# Side-chain swaps in a nanobody against a SAR86 lysozyme inhibitor domain protein

The target is a C-type lysozyme inhibitor domain-containing protein from the SAR86 cluster: MKIKLLTLMVSTPFFINATEIICAGQGNQGELIAIELNYFEAKKEVQIDDMLYPIQIDNKFAIAWSNTADGVDFVNILSKINGSLQVIMNDEEGNQNLRASLQCVEAKKALF

The binder is a nanobody, numbered sequentially along its chain, and it starts as: EVQLVESGGGLVQAGGSLRLSCVASGITNLSVFMAWYRQPPGNERDWVATIYNDLIDYADSVKGRFTVSRDNAKNTLYLQMNSLEPEDTATYYCWDFVRQIWGQGTLVTVSS

The predicted pose of the binder on its target:
């Protein structure tokens, strides 16, 4: 009987690298909006607050995902080229309304 | 009542070419973020190409053979498929990411 030496690997913690991103700007009513998100590239997920959203598009130009809040459907397009985050609402008639256009930066470049 | 309708599929010999069309109705403009997907028989949908504004990205398996273009006057997204291989046999779908809608699909069969 061949004994496989299955080395019981000591469970090493898997560090899932996240890119912390801070976005800020104005919504379509002039209100100030700030969003802190974590981009998990390997898992293809975006975390905002306690919510995880699967990334539907992740290419060399952008990451994009969708969500529903208060019965309203949103799509979110974060440009890798210029750092803009466009938040778009769709109404029931198929009209697209820009909810917010935010500017984003990676948080690891903070002065402190 | 926004709809995407694909057309142009059919039977073609390996090495041949087809052009698929995706016509958007019920709207005046194509969305800034659209894609082509395909579903080979008995398999999951696979990404083919994405267009974001004027930026286009392709799956490695089709790069150099497939070309995406749009005609805004006709509300039409195109997929030009050249040097077709039997592995390109699939139902091809147009996807409007911003509106979160799919077309009905058009079948492409590439015979050897």
């Amino acid at each position: 009987m061949k004994i496989k030496l299955l080395t019981l690997m000591v469970s090493t913690p898997f560090f899932i690298n996240a890119t912390e991103i801070i976005c800020a700007g104005q919504g379509n009513q002039g209100e100030l909006i700030a969003i802190e998100l974590n981009y998990f590239e390997a898992k293809k997920e975006v975390q905002i607050d306690d919510m995880l959203y699967p990334i539907q598009i992740d290419n060399k130009f952008a990451i994009a995902w969708s969500n529903t809040a208060d019965g309203v459907d949103f799509v979110n397009i974060l440009s890798k080229i210029n750092g803009s985050l466009q938040v778009i609402m769709n109404d029931e008639e198929g009209n697209q309304n820009l909810r917010a256009s935010l500017q984003c930066v990676e948080a690891k470049k903070a002065l402190f | 009542e926004v709809q995407l309708v694909e057309s142009g599929g059919g039977l073609v010999q390996a090495g041949g070419s087809l052009r698929l069309s995706c016509v958007a109705s019920g709207i005046t403009n194509l969305s800034v973020f659209m894609a082509w997907y395909r579903q080979p028989p008995g398999n999951e949908r696979d990404w083919v190409a994405t267009i974001y504004n004027d930026l286009i990205d392709y799956a490695d398996s089709v790069k150099g053979r497939f070309t995406v273009s749009r005609d805004n006057a006709k509300n039409t997204l195109y997929l030009q498929m050249n040097s077709l291989e039997p592995e390109d046999t699939a139902t091809y779908y147009c996807w409007d990411f911003v509106r979160q809608i799919w077309g009905q699909g058009t079948l492409v069969t590439v015979s050897s």

The target site consists mostly of strands, carrying nonpolar residues such as Ile57, Ala64, Val75 and Ile77 alongside polar Gln56, Asn59 and Asn90. Loops add Lys60, Phe61 and Ile81.

Every structure and binding outcome here is computed, not measured. Each candidate carries swaps in the binder and is compared with the reference, the best design so far. The first reference is the starting nanobody, which has no reliable modelled placement on the target.

## p.Thr50Gln, p.Arg99His and p.Gln100Thr

Problem: Do these swaps in CDR2 and CDR3 give a tighter or a looser binder?

Solution: Looser, by prediction, so the reference stays. Neither design docks convincingly, which leaves no contacts to explain the decline.

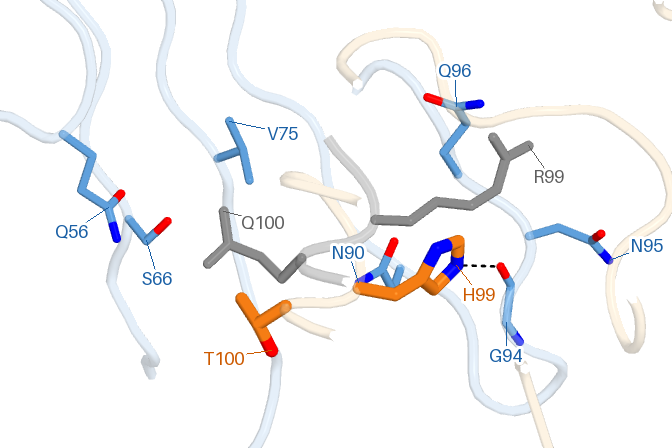
Swaps p.Arg99His and p.Gln100Thr are shown with target Gln56, Val75 and Gln96, with old side chains gray, new ones orange and target residues blue. Only one of the repeated predictions is pictured each time, with dashes for its possible hydrogen bonds; a bond that most other predictions lack is treated as absent in the text.

## p.Leu55Glu and p.Val98Gly

Problem: With a charge added to CDR2 and a side chain removed from CDR3, does this candidate bind more tightly?

Solution: No, predicted binding is essentially unchanged, and the reference stays. Placement remains uncertain, so the tie says little about either position.

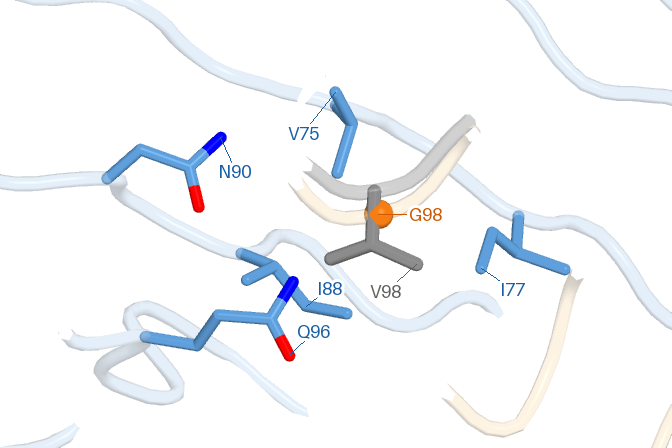
Swap p.Val98Gly is shown with target Val75, Ile88 and Asn90.

## p.Tyr52Val and p.Phe97Asp

Problem: Does replacing these aromatic residues in CDR2 and CDR3 reduce the binder's hold?

Solution: Yes, the computed hold is reduced, and both swaps are dropped. Losing broad ring surfaces may matter, but no trustworthy contacts support that guess.

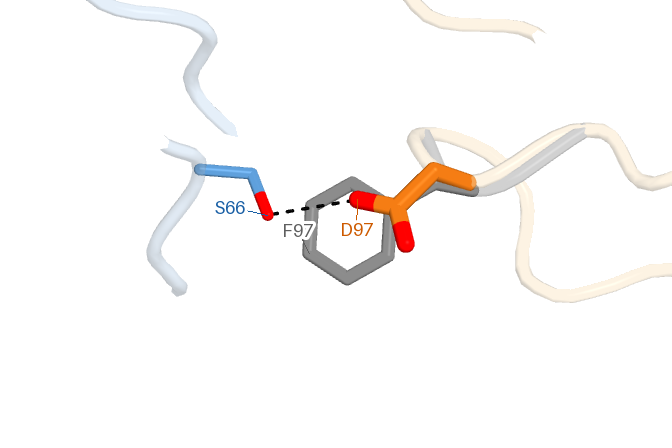
Swap p.Phe97Asp is shown with target Ser66, the old binder laid onto the new pose.

## p.Arg99Lys

Problem: Is the binder tighter or looser with lysine at this CDR3 position?

Solution: Neither; predicted affinity about matches the reference, which stays. The swap preserves the positive charge and leaves the docking unresolved.

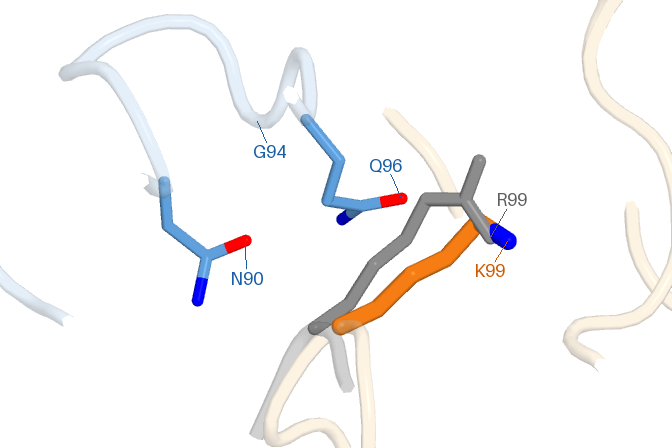
Swap p.Arg99Lys is shown with target Asn90, Gly94 and Gln96.

## p.Leu55Ile, p.Asp57Gln and p.Phe97Thr

Problem: Does this candidate bind more tightly than the reference?

Solution: No, modelled binding is weaker, and it is set aside. CDR2 loses a charge and CDR3 a ring, but without a dependable pose the cause is unclear.

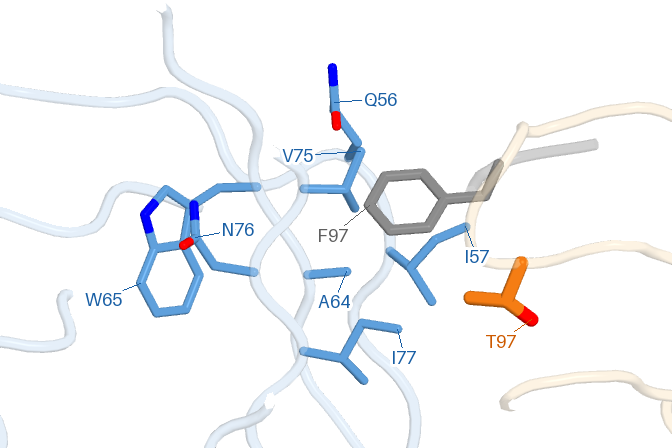
Swap p.Phe97Thr is shown with target Ile57, Ala64, Val75 and Ile77.

## p.Val32Ser

Problem: Does this CDR1 swap loosen the binder's hold?

Solution: No, the predicted hold becomes firmer, and this candidate becomes the reference. A credible pose now appears, in which the binder's Ser32 just grazes target Ile77. So faint a contact hardly explains the gain; the smaller, polar side chain may instead help the loop settle.

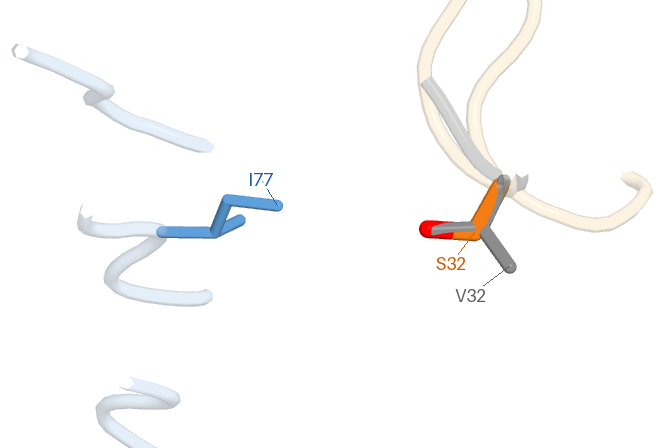
Swap p.Val32Ser is shown with target Ile77.

## p.Thr50Val, p.Asp57Trp and p.Phe97Met

Problem: Do these swaps make a tighter or a looser binder?

Solution: Far looser, by prediction, and none is kept. In the reference, binder Thr50 brushes target Asn59, while binder Asp57 lies against target Lys60 and Phe61, forming a salt bridge with the lysine. Binder Phe97 rests on target Gln56, Ile57, Ala64, Trp65, Val75 and Ile77. The candidate has no reliable placement, and losing either the charge or the ring could contribute.

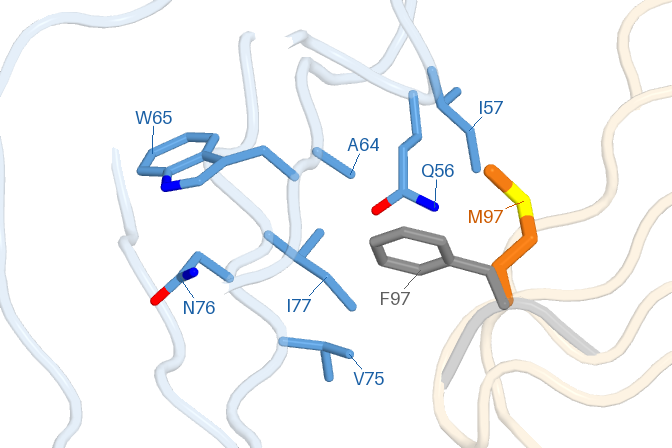
Swap p.Phe97Met is shown with target Ile57, Ala64 and Ile77, the variant laid onto the earlier design's pose.

## p.Leu55Ile and p.Ile56Met

Problem: Do these nonpolar CDR2 swaps tighten binding?

Solution: No, computed binding is much weaker, so the reference stays. Binder Leu55 leans on target Phe61 and binder Ile56 skims it, but after the swaps the pose becomes uncertain. Side-chain shape may matter here, though neither swap can be singled out.

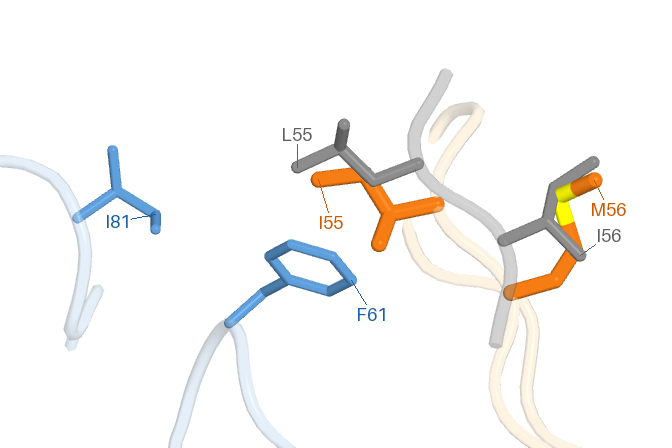
Swaps p.Leu55Ile and p.Ile56Met are shown with target Phe61 and Ile81.

## p.Asp57Trp and p.Phe97Tyr

Problem: Does this pair, in CDR2 and CDR3, reduce the hold?

Solution: Yes, the predicted hold falls sharply, and the pair is dropped. Docking is again unreliable. Tyrosine preserves the ring at binder position 97, whereas tryptophan cannot replace the salt bridge to target Lys60. That makes p.Asp57Trp the likelier cause, although it is not tested alone.

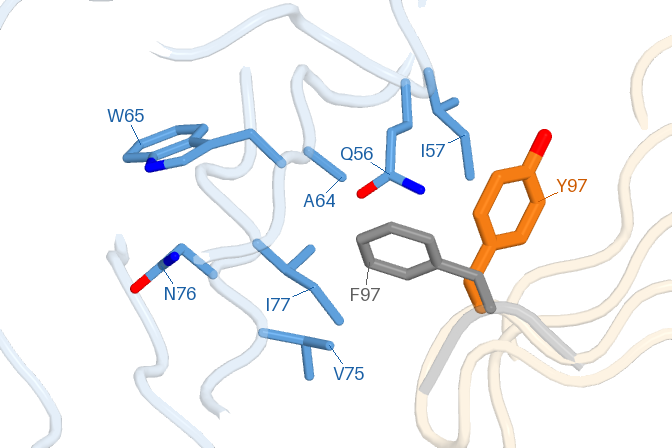
Swap p.Phe97Tyr is shown with target Gln56, Ile57 and Trp65, the variant laid onto the earlier design's pose.

## p.Phe33Tyr, p.Ile56Leu and p.Val98Pro

Problem: With a swap in each CDR, is the binder tighter or looser?

Solution: Much tighter, the prediction says, and this becomes the reference. Binder Tyr33 keeps phenylalanine's contact with target Ile57, gives up Ala62, Ala64 and Ile77, and gains a hydrogen bond to target Asn59. Binder Leu56 still only skims target Phe61. Binder Pro98 loses valine's packing against target Val75, Ile88 and Gln96 but retains the backbone hydrogen bond to Asn90.

Elsewhere, binder Val2, Tyr52 and Leu55 gain contacts with target Gly94, Phe61 and Ile81, respectively. The new hydrogen bond and a stiffer CDR3 may both help, but the credit belongs to the set.

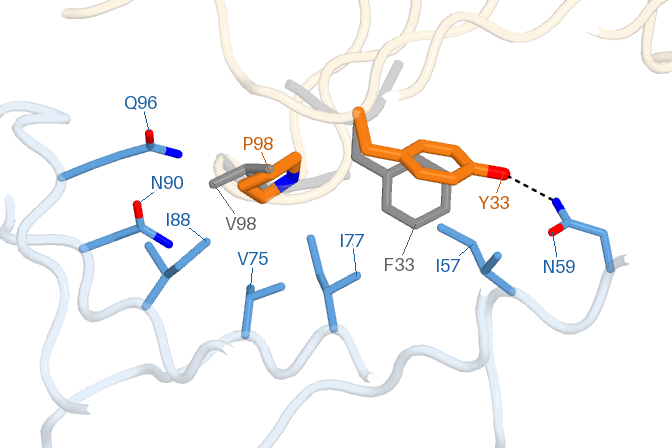
Swaps p.Val98Pro and p.Phe33Tyr are shown with target Ile57, Asn59, Ile88 and Asn90.

## p.Leu55Ile

Problem: Does this CDR2 swap, on its own, tighten binding?

Solution: No, modelled binding is weaker, so leucine stays. Isoleucine still meets target Phe61 and Ile81, but binder Asp57 loses its packing against target Lys60. Branching closer to the backbone may nudge the loop out of position.

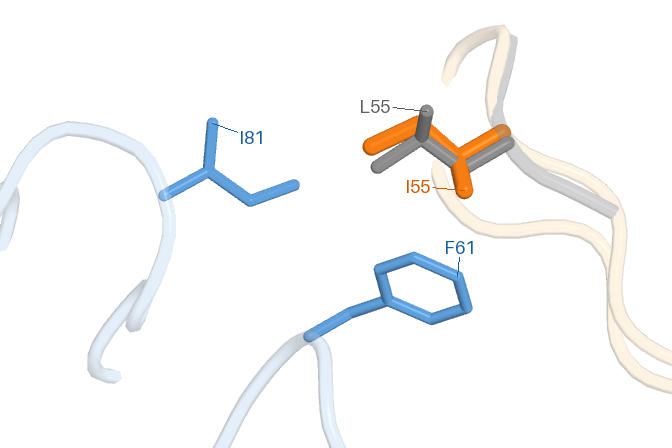
Swap p.Leu55Ile is shown with target Phe61 and Ile81.

## p.Leu55Asp

Problem: Does aspartate at this CDR2 position weaken the hold?

Solution: Yes, the expected hold is reduced, and the swap is dropped. Aspartate keeps leucine's contact with target Phe61 but loses Ile81. A short, charged side chain probably suits this nonpolar patch poorly.

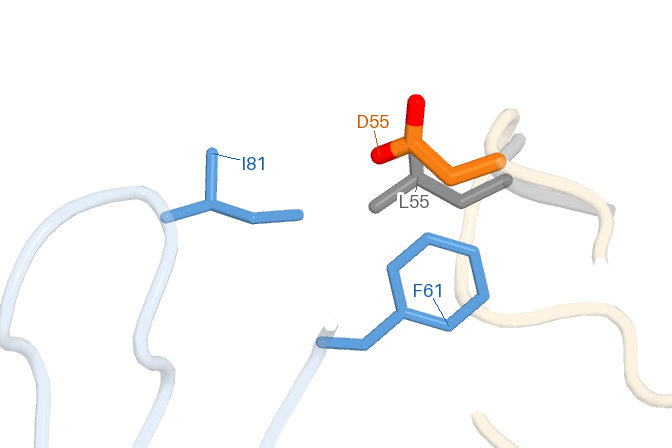
Swap p.Leu55Asp is shown with target Phe61 and Ile81.

## p.Phe97Val and p.Pro98Tyr

Problem: Do these neighboring CDR3 swaps give a tighter or a looser binder?

Solution: Far looser, by prediction, and the reference stays. In it, binder Phe97 covers target Gln56, Ile57, Ala64 and Ile77, and the backbone of binder Pro98 bonds to target Asn90. The candidate no longer docks convincingly. Valine may be too small to replace the ring, or the loop may miss its proline.

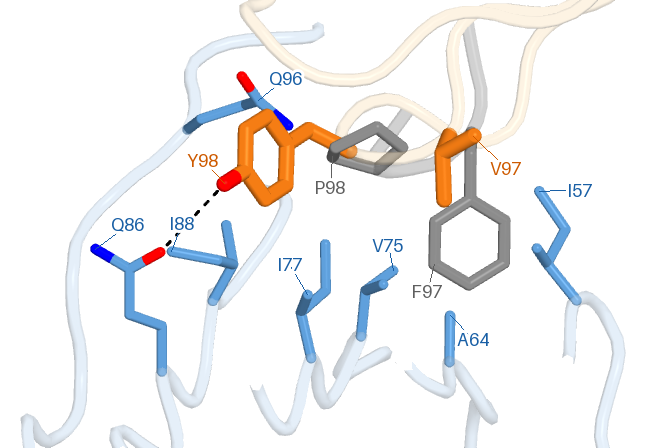
Swaps p.Pro98Tyr and p.Phe97Val are shown with target Ile57, Val75, Ile77 and Ile88.

## p.Gln100Tyr

Problem: Does tyrosine at this CDR3 position bind the target more tightly?

Solution: No, computed binding is weaker, so glutamine stays. Both side chains hydrogen-bond to target Gln56 and touch Val75. Tyrosine adds packing against Gln56 and a hydrogen bond to target Ser66, so the contacts do not explain the loss.

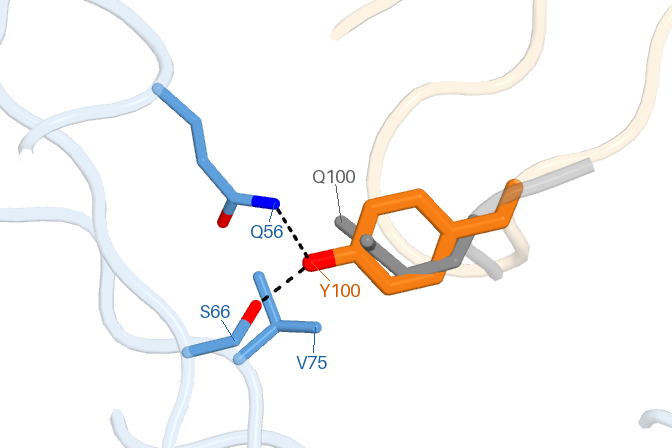
Swap p.Gln100Tyr is shown with target Gln56, Ser66 and Val75.

## p.Gly26Pro and p.Phe97Tyr

Problem: Do these swaps in CDR1 and CDR3 reduce the hold?

Solution: No, the predicted hold becomes firmer, and this is the new reference. Binder Gly26 grazes target Glu93, whereas proline makes no consistent contact. Binder Tyr97 keeps the ring's packing, adds target Val75, and hydrogen-bonds to target Gln56 and the Trp65 backbone. Meanwhile, binder Gln100 loses its bond to Gln56. The hydroxyl plausibly satisfies polar groups at the edge of a nonpolar patch, though proline may also help by stiffening CDR1.

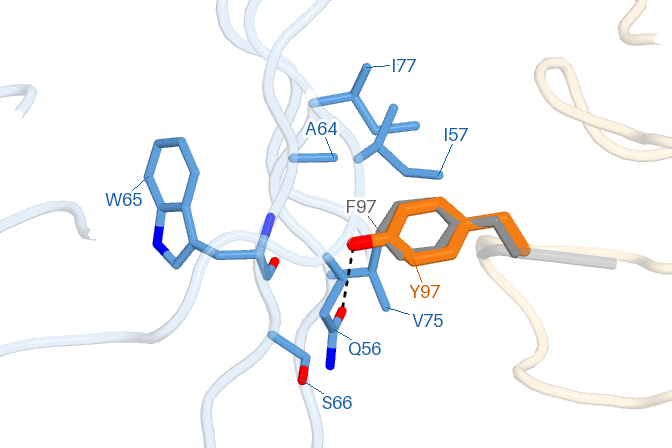
Swap p.Phe97Tyr is shown with target Gln56, Trp65, Val75 and Ile77.

## p.Leu56Thr and p.Tyr97Phe

Problem: Does this pair, in CDR2 and CDR3, make the binder tighter or looser?

Solution: Looser, as modelled, and the reference stays. Binder Thr56 skims target Phe61 just as leucine does. Binder Phe97 retains the packing but loses the hydrogen bonds to target Gln56 and Trp65, while binder Gln100 regains its bond to Gln56. This fits a useful role for the hydroxyl, although threonine may share the blame.

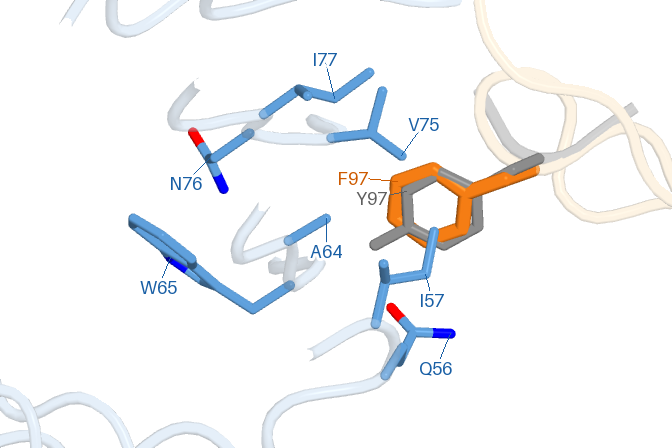
Swap p.Tyr97Phe is shown with target Gln56, Trp65, Val75 and Ile77.

## What this target wants from a binder

The best design carries p.Gly26Pro, p.Val32Ser, p.Phe33Tyr, p.Ile56Leu, p.Phe97Tyr and p.Val98Pro. It has a confidently modelled interface and is predicted to bind far better than the start.

Its sequence is: EVQLVESGGGLVQAGGSLRLSCVASPITNLSSYMAWYRQPPGNERDWVATIYNDLLDYADSVKGRFTVSRDNAKNTLYLQMNSLEPEDTATYYCWDYPRQIWGQGTLVTVSS

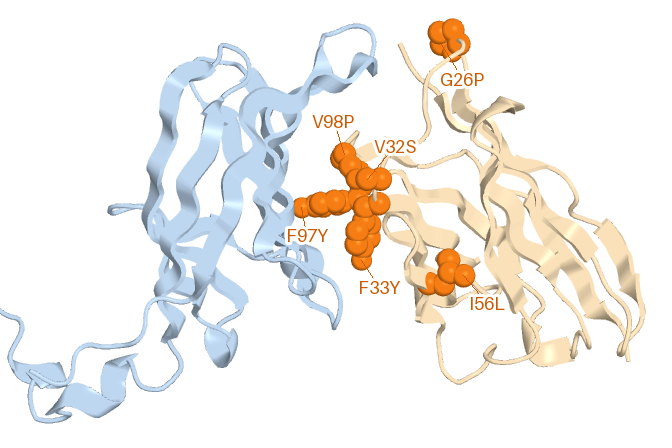
The whole final complex is shown with the target pale blue, the binder pale orange and the side chains that differ from the start as orange spheres.

On the target's strands, the predictions favor aromatic rings that can also hydrogen-bond. Binder Tyr97 covers the patch of target Ile57, Ala64, Val75 and Ile77 while bonding to Gln56 and the Trp65 backbone. Binder Tyr33 touches target Ile57 and bonds to Asn59. Nearby, they favor small Ser32 in the binder and accommodate Pro98, whose backbone bonds to target Asn90.

At the target's loops, they favor binder Leu55 against Phe61 and Ile81, supported by binder Tyr52, and an acidic binder Asp57 opposite target Lys60.

They disfavor isoleucine or aspartate at binder position 55 and tyrosine at 100. Removing the ring at 97 or the charge at 57 also looks risky, although those swaps are only ever tested alongside others.